# Binder design against a Nudix hydrolase domain-containing protein

Target sequence: MSPNKACPLVLSSIPGTHILLFRHPLAGVQLVKGTIEAGETPAQAALRELSEESGIDAASVVSDLGCWDAEHLNQIWSFQLCDTQALLPEQWTHQTQDDHGHAFSFFWAPLDDLPYADCHPVFRRALRYLTTLLAAQGYVLAHDKRITKPAVKRQHADT

Starting minibinder: PPPPPPSSRRRRRRERRRRALERRFGPRLREFLVQFLRDLGFTPDELERFENLDELFDVFMFFYD

Predicted starting complex, target first:
């Protein structure tokens, strides 16, 4: 199937895999996503959307995780796993001119305790699919709530 | 510092969509956007938080585009 949307995925290497999400004050919790424009590859669109919506500019796509039929408005989403050059904060806000001045609040969520209640149905389905997909690719889903160490130590160990 | 500008293609697409909706629905555009979001699962309390048409359109675009 041919995708029309690109979703850049950013993961953190803490005990238990965490995924980057954001909260919009009116639209709830979401993945970064956007339309693949004419002349773009899904990877190019993913990196462009990541920059525009989160402010992350120093990233590259390291794996194409395939396409997902969202069963929503004829959307086929391409999931593009990204690696960032720099350490990212535990949370931050990013503001675009296109959103009536609303800021996007970025945060990390563990794959075994995702905030489904804050997501509208299409994003809830996307996140459930991603937990299955990432588990099949060998990512550790379970996190230990007693572990509060910064991601820096786990990121260093993964290189 | 000002937020980064959108790409010109993204801005043009959003402007075209906005104008097309305005032409099609006219004074009923707000009602259309509210119903679209209600069909996606927005509750009445959530929908009451929207202050104007621009906010409704911005959120519509997260799901439509």
């Amino acid at each position: 199937m041919s995708p029309n949307k690109a979703c850049p995925l950013v993961l953190s290497s803490i005990p238990g895999t965490h995924i980057l999400l954001f909260r919009h004050p009116l639209a709830g919790v979401q993945l970064v996503k956007g339309t693949i424009e004419a002349g773009e590859t899904p990877a190019q669109a993913a990196l462009r959307e990541l920059s525009e919506e989160s402010g992350i500019d120093a990233a590259s796509v390291v794996s194409d995780l395939g396409c997902w039929d969202a069963e929503h408005l004829n959307q086929i989403w391409s999931f593009q796993l990204c690696d960032t050059q720099a350490l990212l904060p535990e949370q931050w806000t990013h503001q675009t001119q296109d959103d009536h001045g609303h800021a996007f609040s970025f945060f990390w969520a563990p794959l075994d305790d995702l905030p489904y209640a804050d997501c509208h149905p299409v994003f809830r389905r996307a996140l459930r699919y991603l937990t299955t997909l990432l588990a099949a690719q060998g990512y550790v889903l379970a996190h230990d709530k007693r572990i509060t160490k910064p991601a820096v130590k786990r990121q260093h160990a993964d290189t | 510092p000002p937020p980064p500008p959108p790409s010109s293609r993204r801005r043009r697409r959003r402007e075209r969509r906005r104008r097309a909706l305005e032409r099609r629905f006219g004074p009923r555009l707000r009602e259309f956007l509210v119903q679209f979001l209600r069909d996606l699962g927005f509750t009445p309390d959530e929908l009451e938080r929207f202050e104007n048409l621009d906010e409704l359109f911005d959120v519509f675009m997260f799901f439509y585009d």

All structures and binding changes here are computed predictions, not measurements.

## Valine 59 to tryptophan

Problem: In helix 4, the binder's Val59 rests against the target's Leu26 and Ala27. How does tryptophan fare there?

Solution: The swap is expected to reduce affinity sharply, so the starting design remains the reference. No reliable binding pose emerges, perhaps because the bulky indole lacks room.

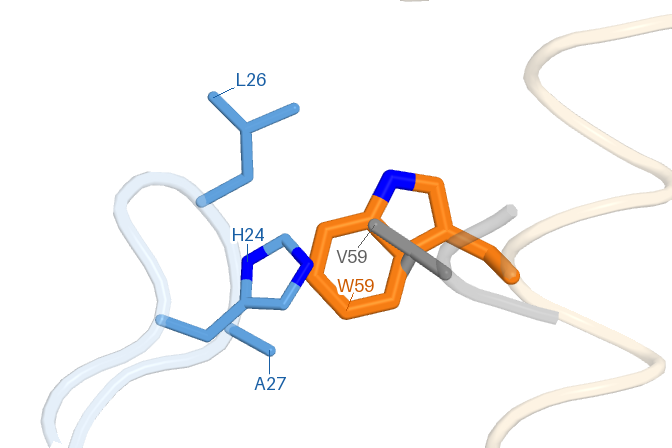
Valine 59 to tryptophan near the target's His24, Leu26 and Ala27, with old side chains gray, new ones orange and target residues blue. Throughout, dashed lines are the polar contacts of just the one model drawn; some don't hold up in repeat predictions, and the text doesn't count them.

## Phenylalanine 42 to asparagine

Problem: The binder's loop residue Phe42 contacts the target's Ala27 and His120. What does asparagine do?

Solution: A large reduction in affinity is expected, and the reference stays. The mutant cannot be placed confidently; a small polar amide probably cannot replace the ring's broad packing surface.

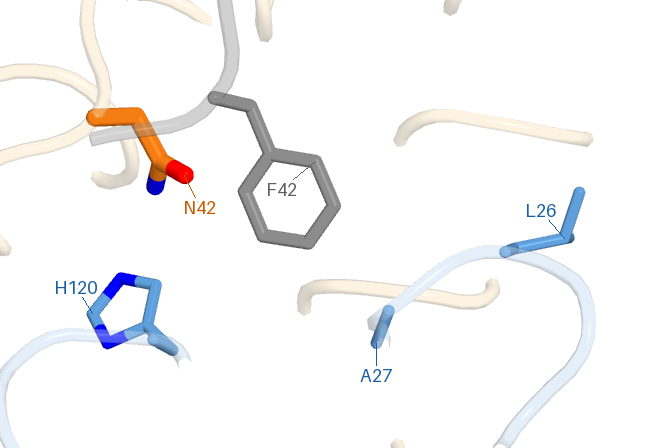
Phenylalanine 42 to asparagine, with the target's Leu26, Ala27 and His120.

## Serine 8 to threonine, tyrosine 64 to valine

Problem: The binder's Ser8 has no stable contact, while Tyr64 touches the target's Leu73 and hydrogen-bonds through its backbone to Gln75. What follows from both swaps?

Solution: This mutant is expected to enhance affinity and becomes the reference. Thr8 stays unengaged; Val64 keeps Leu73, but its backbone now bonds to the target's Lys5. The binder's Asp54 and Asp58 gain packing on the target's His100. Helix 4 may sit better, though neither swap is isolated.

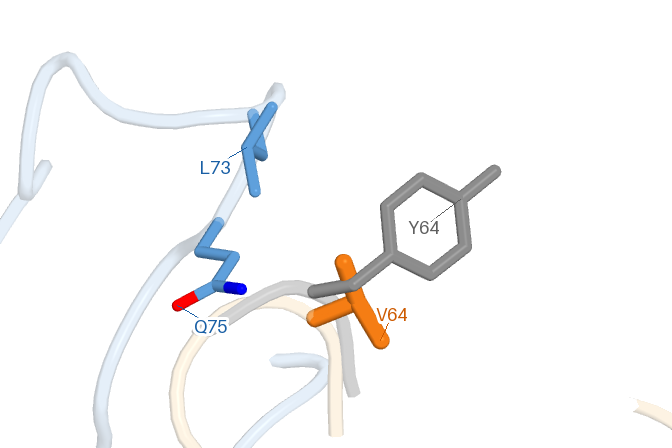
Tyrosine 64 to valine, with the target's Leu73 and Gln75.

## Glutamate 55 to aspartate

Problem: The binder's Glu55, in helix 4, touches the target's Leu26 and hydrogen-bonds to His102. What does a shorter acid do?

Solution: Expected affinity is essentially unchanged, and the reference stands. Asp55 keeps Leu26 but loses His102, suggesting that bond adds little here.

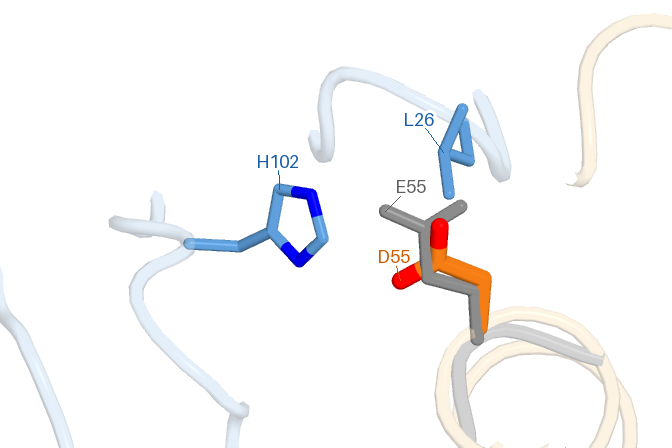
Glutamate 55 to aspartate, with the target's Leu26 and His102.

## Aspartate 54 to serine

Problem: The binder's Asp54, also in helix 4, lies against the target's His100. Does its charge matter?

Solution: Little change in affinity is expected, so the swap is not kept. Ser54 still meets His100, a contact that apparently needs no charge.

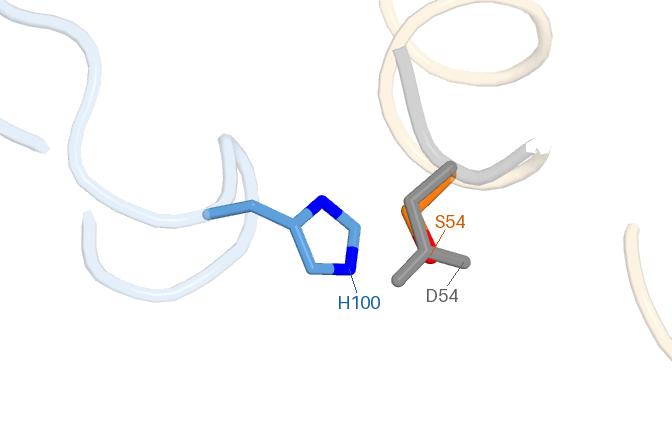
Aspartate 54 to serine, with the target's His100.

## Arginine 10 to glutamate, glutamate 55 to tryptophan, phenylalanine 63 to leucine, valine 64 to alanine

Problem: The binder's Arg10 forms a salt bridge with the target's Asp98. Glu55 touches the target's Leu26 and His102, Phe63 its His72, His120, Val122 and Phe123, and Val64 its Leu73. How do these swaps combine?

Solution: They are expected to reduce affinity greatly and are discarded. No dependable pose remains. Charge reversal beside an acid and smaller hydrophobic side chains are plausible, inseparable causes.

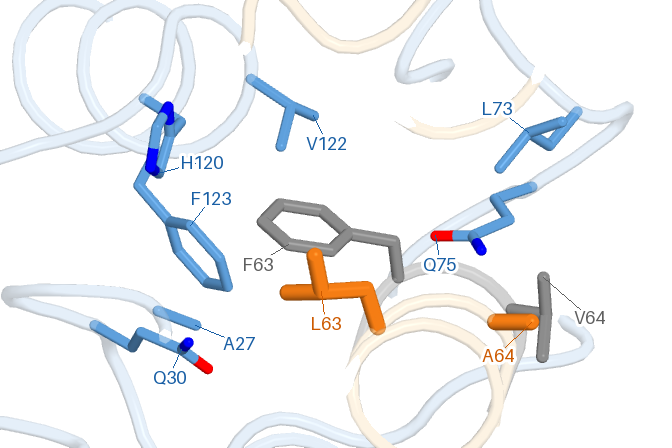
Phenylalanine 63 to leucine and valine 64 to alanine, with target residues including Leu73, His120, Val122 and Phe123.

## Arginine 13 to histidine, arginine 14 to lysine, leucine 40 to phenylalanine, phenylalanine 63 to methionine

Problem: The binder's Arg13 pairs with the target's Glu37 and Glu49, and Arg14 bonds to its Asp98 backbone. Leu40 grazes the target's His72 and His120, while Phe63 sits against Val122 and Phe123. What happens?

Solution: Expected affinity is much reduced, and the reference holds. Phe40 packs on the target's His72, Leu73 and Val122, but His13 disengages, and Lys14 and Met63 make only glancing contacts. The lost salt bridges and ring packing probably outweigh the gain.

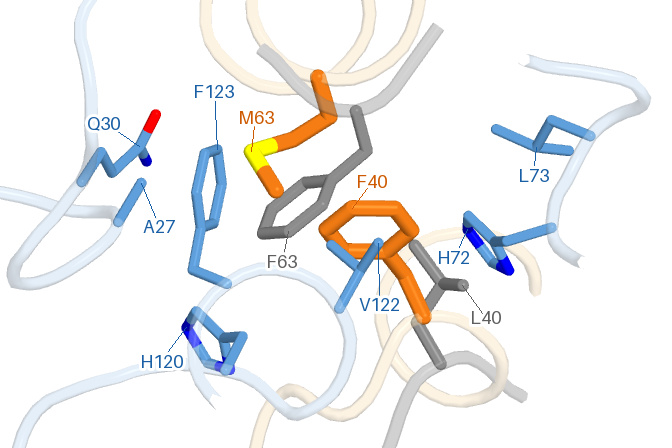
Phenylalanine 63 to methionine and leucine 40 to phenylalanine, with target residues including His72, Leu73, Val122 and Phe123.

## Serine 7 to valine, valine 64 to lysine

Problem: The binder's Ser7 brushes the target's Glu52, and Val64 contacts its Leu73. What is the joint effect?

Solution: The pair is expected to reduce affinity steeply and is dropped. Val7 has no lasting contact, and Lys64 loses Leu73. Its positive charge may also be unfavorable near the target's Lys5, to which its backbone still bonds.

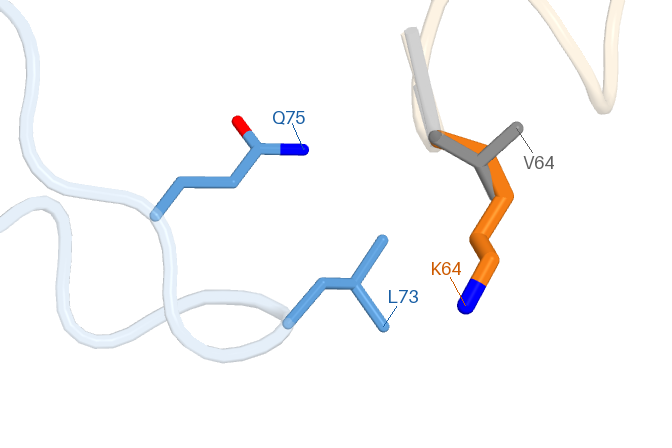
Valine 64 to lysine, with the target's Leu73 and Gln75.

## Phenylalanine 62 to methionine

Problem: The binder's Phe62, in helix 4, nestles among the target's Phe22, His24, Ala27, Gln30 and Phe104. How does a flexible chain compare?

Solution: Enhanced affinity is expected, making this the reference. Met62 keeps those partners, though it loses a backbone bond to the target's Lys33. The binder's Phe63 now reaches Ala27, so removing the rigid ring may let the helix settle.

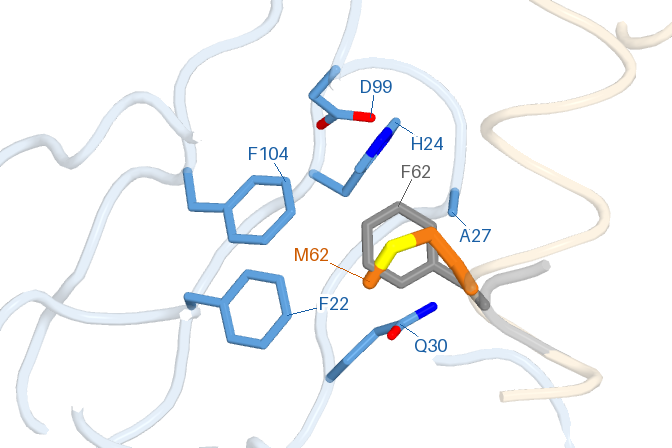
Phenylalanine 62 to methionine, with target residues including Phe22, His24, Gln30 and Phe104.

## Glutamate 55 to aspartate, with Met62

Problem: The binder's Glu55 now touches only the target's Leu26. What does aspartate do in this setting?

Solution: Here it is expected to enhance affinity and joins the reference. Asp55 likewise touches Leu26, so contacts leave the gain unexplained. A swap's effect can depend on its background.

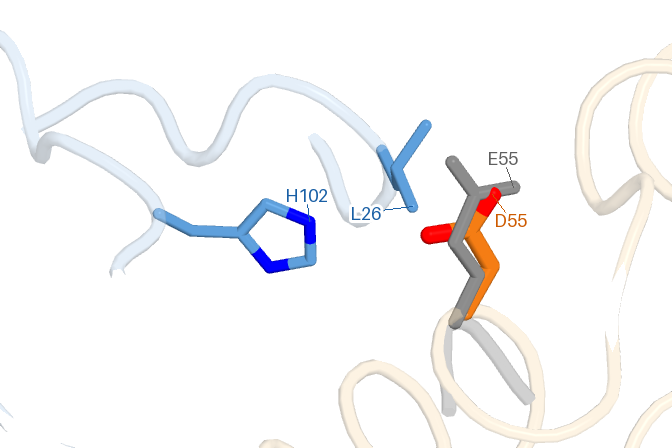
Glutamate 55 to aspartate, with the target's Leu26 and His102.

## Phenylalanine 36 to isoleucine

Problem: In helix 2, the binder's Phe36 leans on the target's Leu73. What does isoleucine change?

Solution: Affinity is expected to fall, leaving the reference in place. Ile36 makes no consistent contact, probably because it lacks the ring's reach.

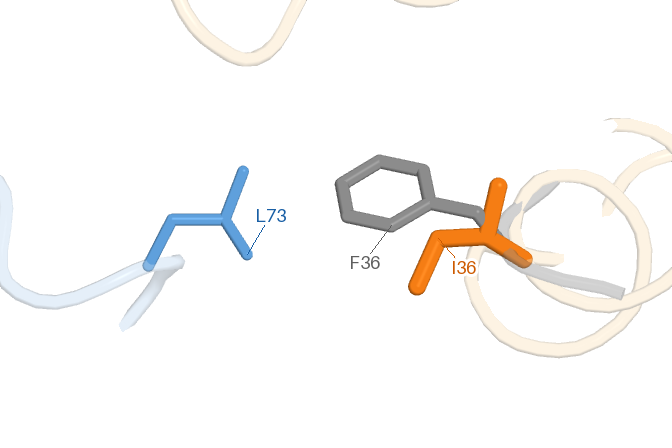
Phenylalanine 36 to isoleucine, with the target's Leu73.

## Methionine 62 to asparagine

Problem: The binder's Met62 occupies the site around the target's Phe22, His24 and Phe104. How does a polar residue compare?

Solution: Affinity is expected to stay about level, and Met62 is retained. Asn62 packs only on His24 but hydrogen-bonds to the target's Gln30 and, through its backbone, Lys33. These bonds may offset the lost packing.

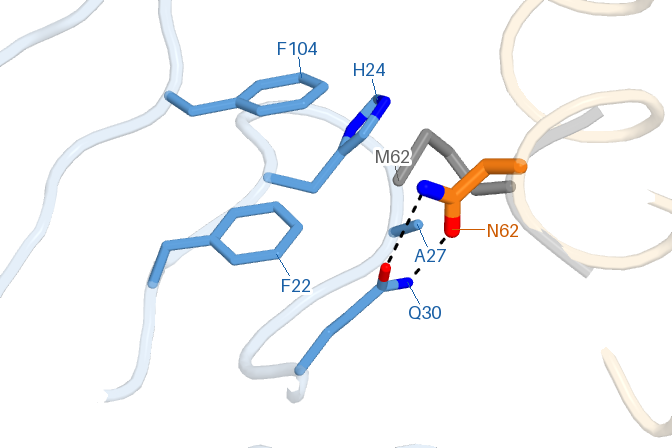
Methionine 62 to asparagine, with target residues including Phe22, His24, Gln30 and Phe104.

## Proline 1 to leucine, arginine 10 to leucine, aspartate 54 to threonine, aspartate 65 to glycine

Problem: The binder's Pro1 has no steady partner. Arg10 touches the target's Glu52, Asp54 its His100, and terminal Asp65 hydrogen-bonds to its Lys33 and Thr35. What do these swaps yield?

Solution: Reduced affinity is expected, so none is kept. Leu1 stays free, Thr54 keeps His100, and Gly65 bonds to Thr35 through backbone alone. Leu10 meets Glu52 and Asp98, acids that probably prefer a positive neighbor, though no swap is isolated.

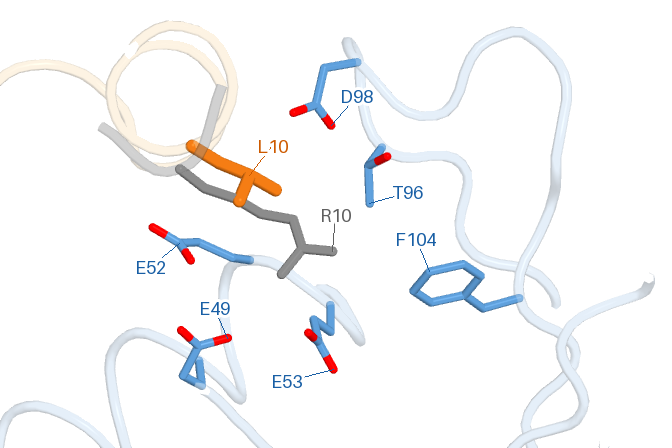
Arginine 10 to leucine, with target residues including Glu49, Glu52, Glu53 and Asp98.

## Aspartate 54 to alanine, aspartate 65 to leucine

Problem: The binder's Asp54 contacts the target's His100, and Asp65 bonds to its Lys33 and Thr35. How do nonpolar replacements fare?

Solution: They are expected to reduce affinity, and the reference stays. Ala54 retains His100, while Leu65 keeps only the backbone bond to Lys33. Since position 54 tolerates serine, the lost Thr35 bond is the likelier cause.

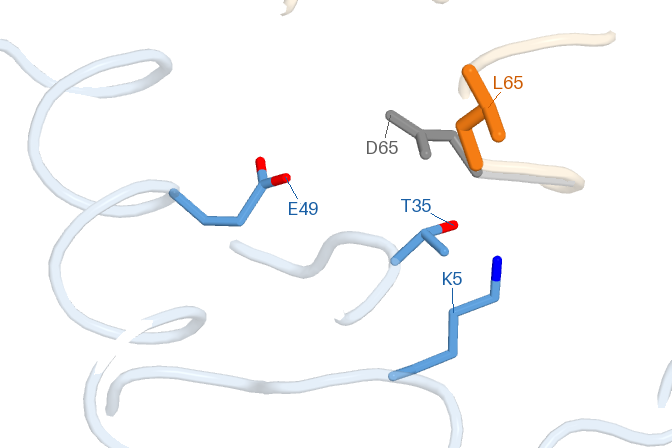
Aspartate 65 to leucine, with the target's Lys5, Thr35 and Glu49.

## Arginine 13 to phenylalanine, arginine 49 to tryptophan

Problem: In helix 1, the binder's Arg13 forms salt bridges with the target's Glu37 and Glu49. The binder's Arg49 bonds to the target's Pro25 backbone. What do aromatics do?

Solution: This mutant is expected to reduce affinity and is set aside. Phe13 only skims the target's Thr35 and Glu37, and Trp49 loses contact. Giving up these polar interactions probably costs more than the rings return.

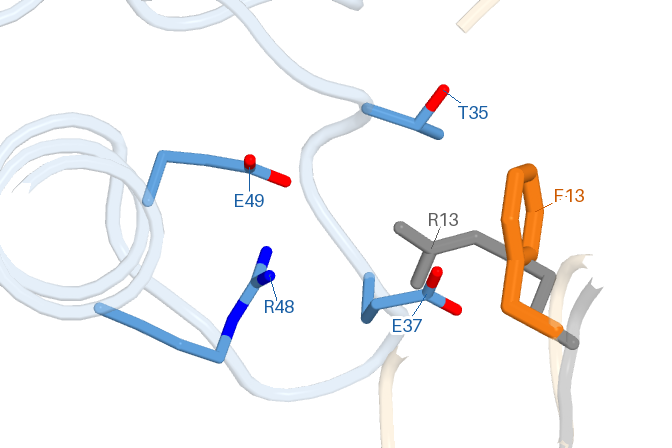
Arginine 13 to phenylalanine, with the target's Thr35, Glu37, Arg48 and Glu49.

## Proline 6 to asparagine, arginine 30 to threonine, leucine 40 to valine, phenylalanine 50 to methionine

Problem: The binder's Pro6 grazes the target's Ser51 and Glu52, and Arg30 has no stable contact. Leu40 meets the target's His72 and His120, and Phe50 its Leu26. What results?

Solution: Together the swaps are expected to enhance affinity and become the reference. Asn6 packs on the target's Arg48 and Glu52, Thr30 stays free, and Val40 and Met50 make only light contact. The binder's Arg10 gains packing on the target's Asp98, and Glu46 bonds to His120. These gains may explain the result, but no single swap earns the credit.

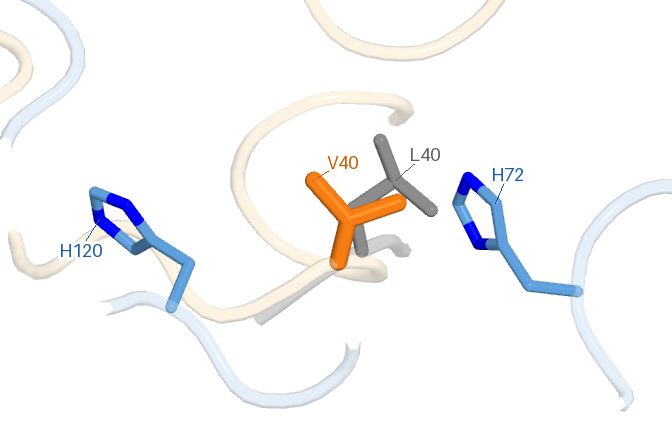
Leucine 40 to valine, with the target's His72 and His120.

## What this target wants

The best design has a confidently modelled interface and is expected to bind far more strongly than the start.

Final sequence: PPPPPNSTRRRRRRERRRRALERRFGPRLTEFLVQFLRDVGFTPDELERMENLDDLFDVFMMFVD

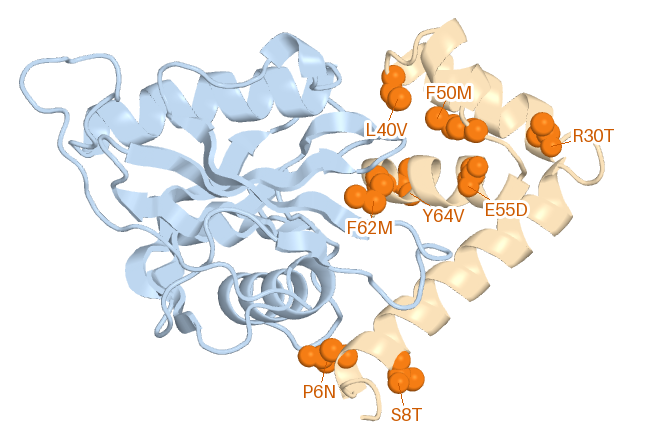
The final complex, with the target pale blue, the binder pale orange and side chains that differ from the start as orange spheres.

The predictions favor a hydrophobic face on binder helix 4: compact Val59 against the target's Leu26 and Ala27, and aromatic Phe63 against His120, Val122 and Phe123. Binder position 62 favors methionine over phenylalanine and tolerates asparagine. The binder's Phe42 covers the target's Ala27 and His120, while Phe36 and Val64 meet Leu73.

On binder helix 1, they favor arginines at 10 and 13, facing the target's acidic patch around Glu37, Glu52 and Asp98, though this evidence comes from combined swaps. Aspartate suits binder position 55 alongside Met62, and position 65, where it bonds to the target's Thr35. Position 54 appears permissive.

The predictions argue against tryptophan at binder position 59, asparagine at 42 and isoleucine at 36. Less certainly, they disfavor lysine at 64, losing the ring at 63 and removing positive charge at 10 or 13.